# Shaping a Minibinder Against a TfoX/Sxy Family Protein

The binder covers a mixed surface on a TfoX/Sxy family protein from Myxococcaceae. A valine and a tryptophan form a nonpolar patch, flanked by basic side chains and by a loop that runs into a helix with its backbone exposed.

Target sequence: MPSPRPPRPGRPSRKRPSTSPTPVKAGASARGSTAGLLNLGERTSERLRAVGIPDEATLRAVGATDAYRRLKAAFPEQVSAVALYALHGALTNTHWNDFPPEVKAQMRARAEEAPPSSRRR

Starting binder, 90 residues: SEEDEEYTDDELQDMIYQVFYPENPDEYAKNMSKKEIDKKAKEFVKKTKNLSPKTVKRIIKLAKRHGMPKNVIKKLKKLEEKLKKKEASQ

The binder's first helix lies across target Ser80, Val82, Trp96, Lys104 and Arg108. The following loop reaches target His95, Trp96 and the stretch from Asn39 to Thr44, while the third helix meets target Glu77 and Gln78. Every structure and binding outcome here is computed, and none is measured. Each variant is built on, and compared with, the current lead, meaning the best design so far. Mutations always refer to the binder.

## 1. Q13T

Binder Gln13, in the first helix, rests against target Ser80. Introduce Q13T and what you get is a large improvement in predicted binding, so this variant becomes the current lead. Thr13 touches the same serine. A shorter side chain may fit this spot more easily, though the contacts alone do not explain the gain.

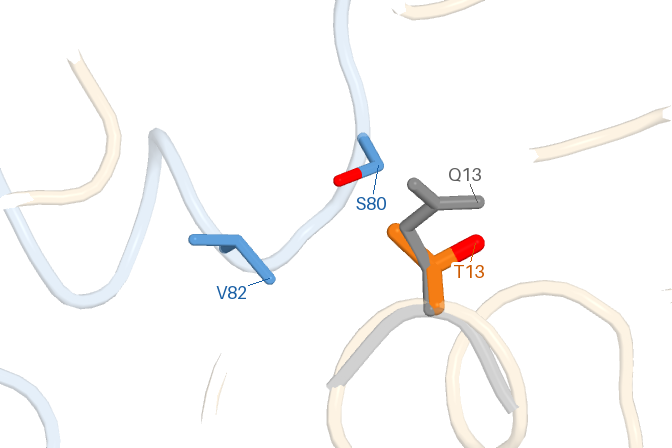
Q13T beside target Ser80 and Val82, with the old side chain gray, the new one orange and target residues blue. Dashes in these pictures mark polar contacts in a single prediction; some don't hold up in repeat predictions, and the text doesn't count them.

## 2. K30G

We look next at K30G, in a loop where binder Lys30 has no steady contact with the target. The predicted call is essentially no change, and the mutation is set aside. Gly30 makes no lasting contact either, which is consistent with that result.

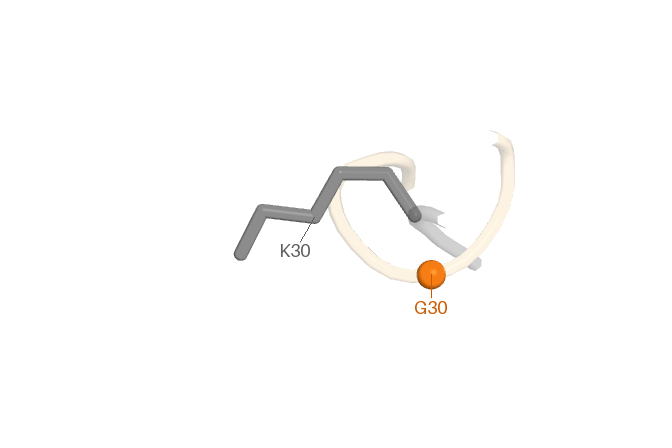
K30G, with no target residue near enough to draw.

## 3. P25R

P25R replaces a loop proline nestled against target Asn39, Val82 and Trp96. All told, this variant is predicted to bind far more weakly. It cannot be placed reliably on the target. A long, charged arginine probably suits this compact, largely nonpolar site poorly, and the loop also loses proline's rigidity.

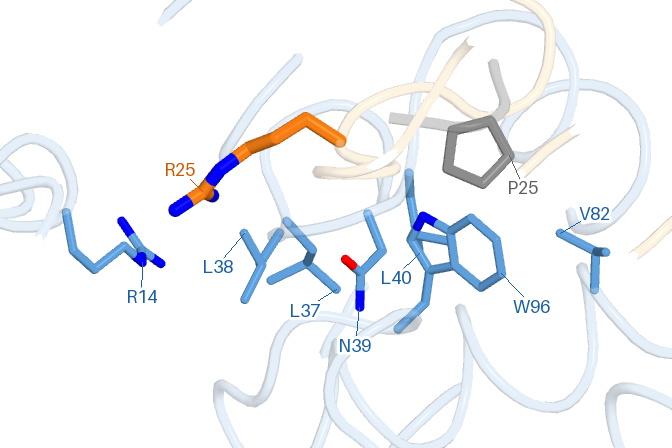
P25R overlaid on the current lead's pose, near target Asn39, Val82 and Trp96.

## 4. D14Q/Y17W/R65H

Binder Asp14 forms a salt bridge with target Lys104, Tyr17 lies against target Val82 and Trp96, and Arg65 grazes target Glu77 and Gln78. Introduce D14Q/Y17W/R65H and what you get is a steep decline in predicted binding. No dependable pose emerges. The lost charge pair or the bulkier ring could be responsible, but their effects cannot be separated.

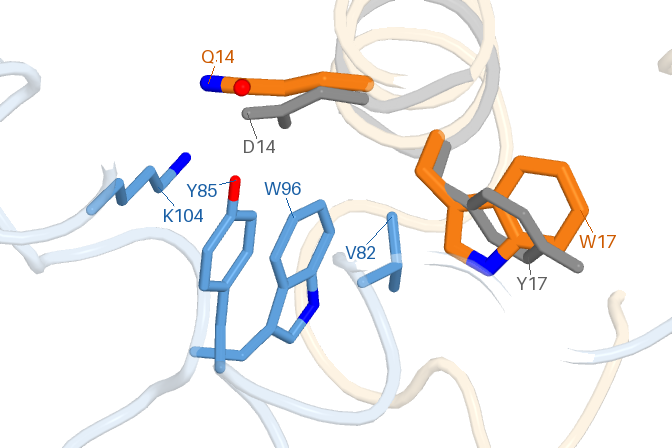
D14Q and Y17W overlaid on the current lead's pose, with target Val82, Tyr85, Trp96 and Lys104.

## 5. T13D/Y21W/A63L

Consider T13D/Y21W/A63L. Binder Thr13 touches target Ser80, loop residue Tyr21 brushes target Trp96, and Ala63 in the third helix has no steady target contact. The prediction is enhanced binding, and all three mutations pass into the current lead.

Asp13 stays against target Ser80 and adds a hydrogen bond to it, as suits a carboxylate beside a hydroxyl. Trp21 still only brushes target Trp96, and Leu63 remains off the interface. The hydrogen bond is a plausible contributor, but no single mutation can take the credit.

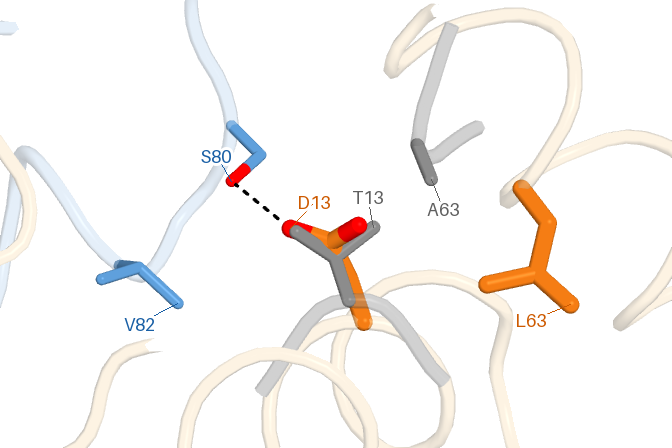
T13D and A63L, with target Ser80 and Val82.

## 6. D10E/D13I/Y17D

D10E/D13I/Y17D alters the first helix. Binder Asp10 hydrogen-bonds to the backbone of target Ala81 and touches target Arg108, close to the like charge of target Glu112. Binder Asp13 bonds to target Ser80, and Tyr17 covers target Val82 and Trp96. All told, the variant is expected to bind far more weakly. Its placement is uncertain. Putting a charge on the nonpolar patch may be costly, as may disturbing the hydrogen bonds.

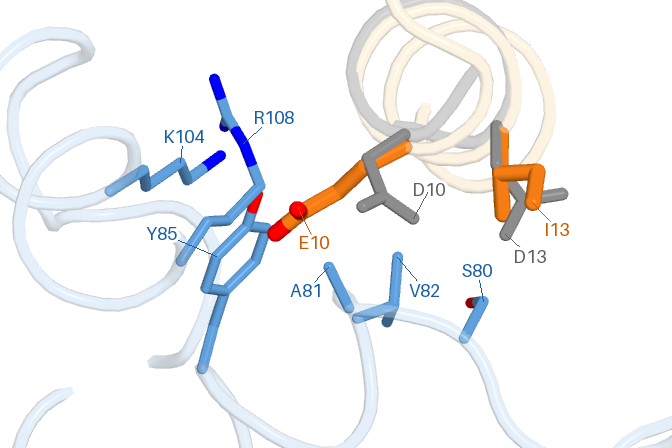
D10E and D13I overlaid on the current lead's pose, near target Ser80, Ala81 and Arg108.

## 7. P25W

Binder Pro25 sits against target Asn39, Val82 and Trp96. Introduce P25W and what you get is a large drop in modelled binding. Trp25 leaves that site and only skims target Arg43. Binder Pro22 loses its backbone hydrogen bonds to target His95 and Trp96, and binder Glu23 loses its bond to His95.

Binder Gln18 gains contact with target Trp96, and binder Asp26 forms a salt bridge with target Arg43, but these do not compensate. Tryptophan seems too large for the site, however hydrophobic it is.

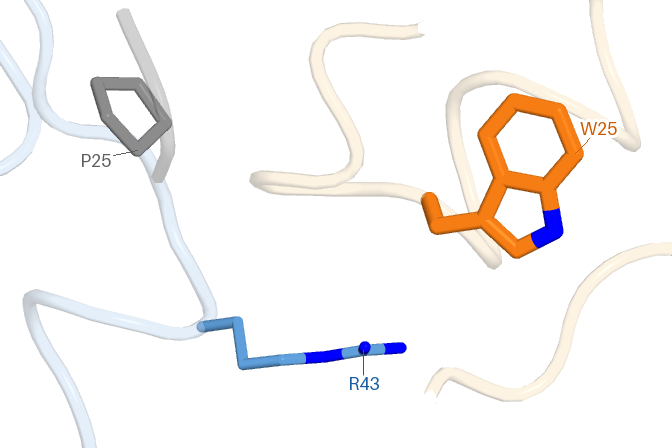
P25W with target Arg43, the old binder overlaid on the new pose.

## 8. D26S

Now take D26S. In the loop, binder Asp26 touches target Leu40, Gly41 and Thr44, hydrogen-bonding to the backbone of Gly41 and Thr44 and to the Thr44 side chain. The predicted call is sharply reduced binding. No trustworthy pose remains. A carboxylate is well suited to the free backbone NH groups at the start of a helix, and a short, neutral serine probably cannot stand in for it.

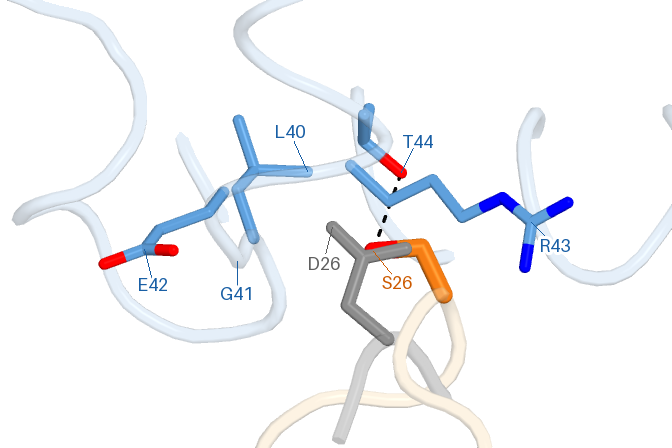
D26S beside the target stretch from Leu40 to Thr44.

## 9. D14M/P22I/P25M

D14M/P22I/P25M changes the aspartate paired with target Lys104, the proline whose backbone bonds to target His95 and Trp96, and the proline seated on the nonpolar patch. All told, this variant is computed to bind far more weakly. Its position on the target is unresolved. Removing both prolines may loosen the loop, though the missing salt bridge could matter too.

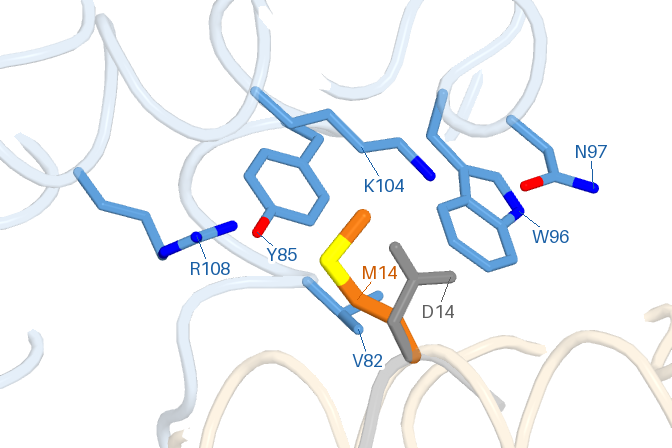
D14M overlaid on the current lead's pose, near target Trp96, Lys104 and Arg108.

## 10. P25T

Binder Pro25, in contact with target Asn39, Val82 and Trp96, now gives way to a residue of similar size. Introduce P25T and what you get is a large decline in predicted binding.

Thr25 touches target Val82, Ala86 and Trp96 and makes a backbone-to-backbone hydrogen bond with target Asn39. Binder Asp26 gains bonds to the backbone of target Glu42 and Arg43 but loses contact with target Leu40. The hydrogen bonds from binder Glu23 to target His95 and from binder Asn24 to target Leu40 disappear. Together with the other replacements, this suggests that proline both fits the site and holds its neighbours in position.

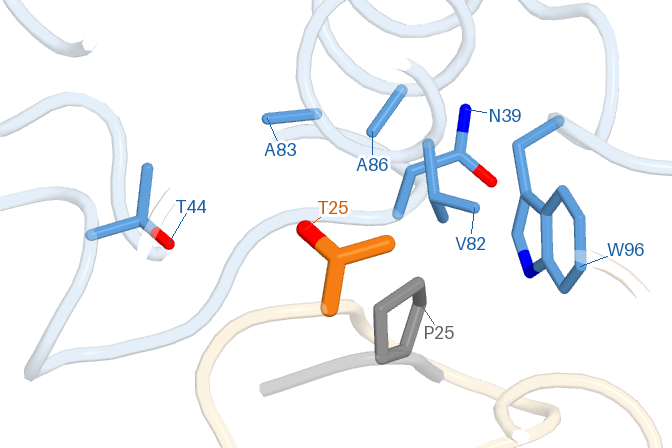
P25T among target Asn39, Val82, Ala86 and Trp96.

## 11. K30G

We return to K30G, now in a design carrying Asp13, Trp21 and Leu63, where binder Lys30 lightly touches target Glu42. The prediction is enhanced binding, and the variant becomes the current lead.

Gly30 has no steady target contact. Binder Asp26, however, gains hydrogen bonds to the backbone of target Glu42 and Arg43, and trades close contact with target Thr44 for Arg43. Glycine may let the loop settle against the target helix. Since the same mutation is neutral in variant 2, the benefit appears to depend on the surrounding sequence.

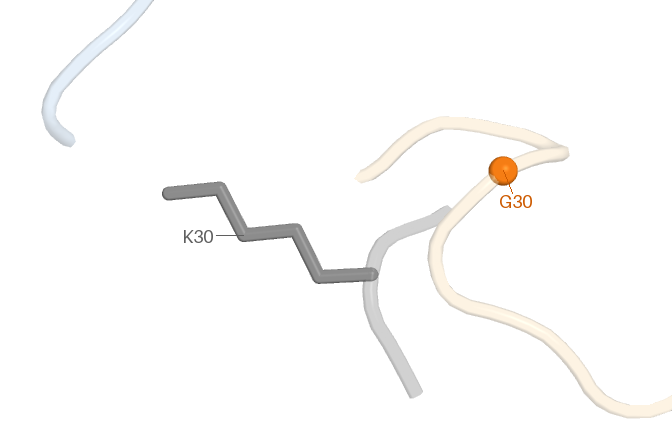
K30G, the old binder overlaid on the new pose, with no target residue in drawing range.

## 12. E23G

E23G removes the side chain of a loop residue that bonds to target His95 through its backbone. All told, the variant is predicted to bind more weakly. Gly23 only skims target Asn39, His95 and Trp96, while binder Asp26 regains close contact with target Thr44. Glutamate may favor a loop shape that presents the backbone for bonding.

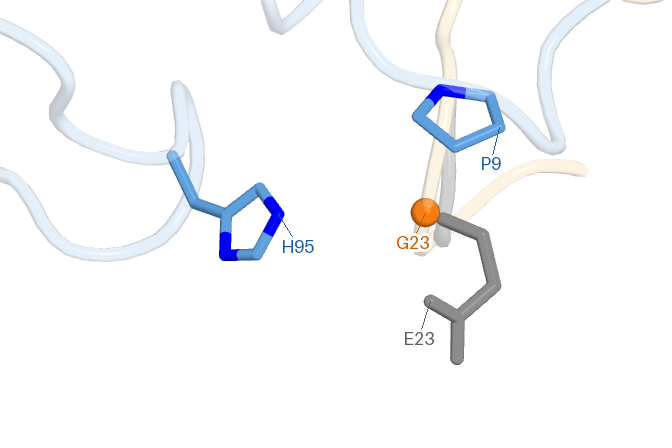
E23G near target Pro9 and His95.

## 13. E23L

The current lead retains Glu23 and its backbone bond to target His95. Introduce E23L and what you get is a steep fall in predicted binding. No reliable complex is obtained. With glycine and leucine both unfavorable, flexibility cannot be the whole story. Glutamate's polarity or charge may matter, although its backbone contact does not show why.

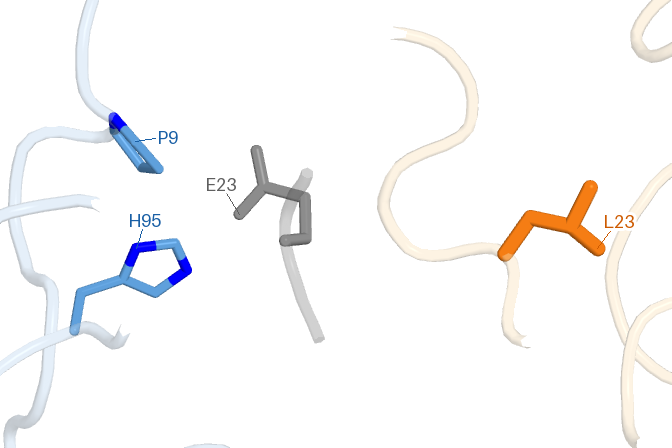
E23L overlaid on the current lead's pose, near target Pro9 and His95.

## 14. N24S

Next is N24S. In the loop, binder Asn24 leans on target Asn39 and hydrogen-bonds to the backbone of target Leu40. The predicted call is greatly reduced binding. Ser24 makes only glancing contact with target Asn39, Leu40 and Gly41, while binder Asp26 again lies against target Thr44. Serine is probably too short to reproduce the amide's hydrogen bond.

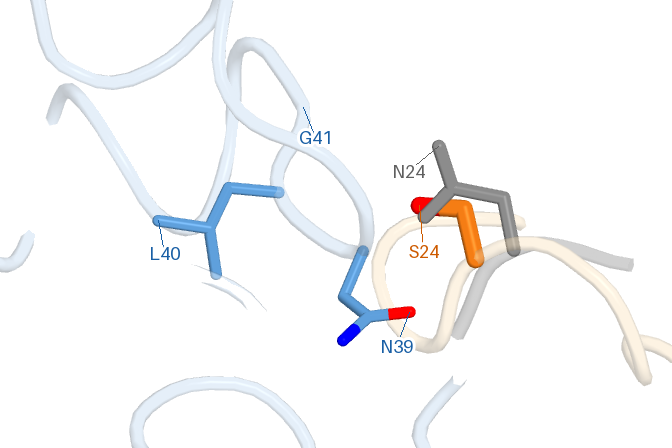
N24S beside target Asn39, Leu40 and Gly41.

## 15. D14E

D14E lengthens an acidic side chain that touches target Trp96 and pairs with target Lys104. All told, the variant is predicted to bind about as well, so the current lead stands. Glu14 keeps both contacts as the pose shifts. Binder Gln18 gains a hydrogen bond to target Asn97, and binder Glu11 loses its salt bridge to target Arg108. These changes may roughly cancel.

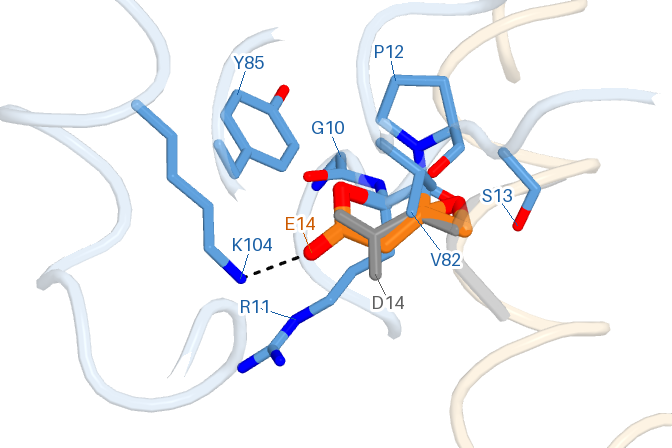
D14E near target Val82, Tyr85 and Lys104, the old binder overlaid on the new pose.

## 16. N24L

Binder Asn24 lies against target Asn39 and bonds to the backbone of target Leu40. Introduce N24L and what you get is a large loss of predicted binding. The variant has no well-defined pose. Leucine is close to asparagine in size, but its side chain cannot hydrogen-bond. Read alongside N24S, this suggests that the position needs both reach and polarity.

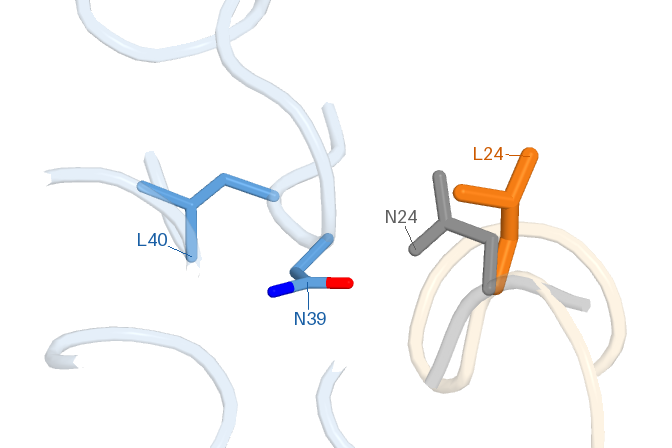
N24L beside target Asn39 and Leu40.

## 17. R65L

Consider R65L, in the third helix, where binder Arg65 just reaches target Glu77. The predicted call is no appreciable change, and the mutation is not kept. Leu65 touches that glutamate just as lightly, so the arginine's charge seems to contribute little.

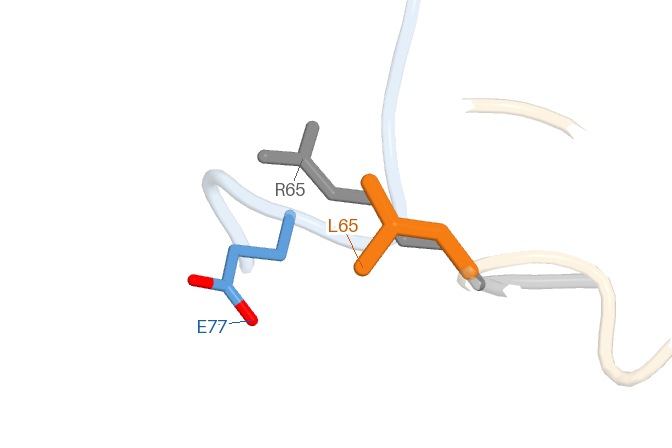
R65L beside target Glu77.

## What this target wants from a binder

The best design overall is variant 11, predicted to bind far better than the start and modelled with a confident interface. It carries Q13D/Y21W/K30G/A63L.

Final binder: SEEDEEYTDDELDDMIYQVFWPENPDEYAGNMSKKEIDKKAKEFVKKTKNLSPKTVKRIIKLLKRHGMPKNVIKKLKKLEEKLKKKEASQ

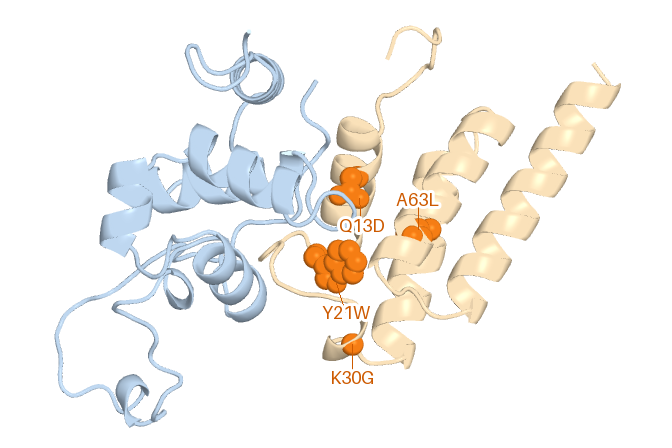
The final complex, with the target pale blue, the binder pale orange and side chains that differ from the start as orange spheres.

The predictions favor a precisely shaped binder loop. Pro22 and Glu23 offer backbone hydrogen bonds around target His95, and the amide of Asn24 reaches the backbone of target Leu40. Compact, rigid Pro25 sits on target Val82 and Trp96, and the carboxylate of Asp26 engages the target backbone from Gly41 to Thr44. Glycine at binder position 30 helps in some sequence contexts.

Along the first helix, the favored design has a short polar residue at position 13 for target Ser80 and an acid of either length at 14 for target Lys104. Binder Asp10 and Glu11 meet target Arg108, and Tyr17 covers the nonpolar patch, although none of these three is tested alone. Binder position 65 accepts arginine or leucine.

The predictions argue against replacing binder Pro25, trading Asn24 or Asp26 for serine, putting leucine at 23 or 24, or putting glycine at 23. Above all, they favor keeping the loop's shape and its hydrogen bonds to the target.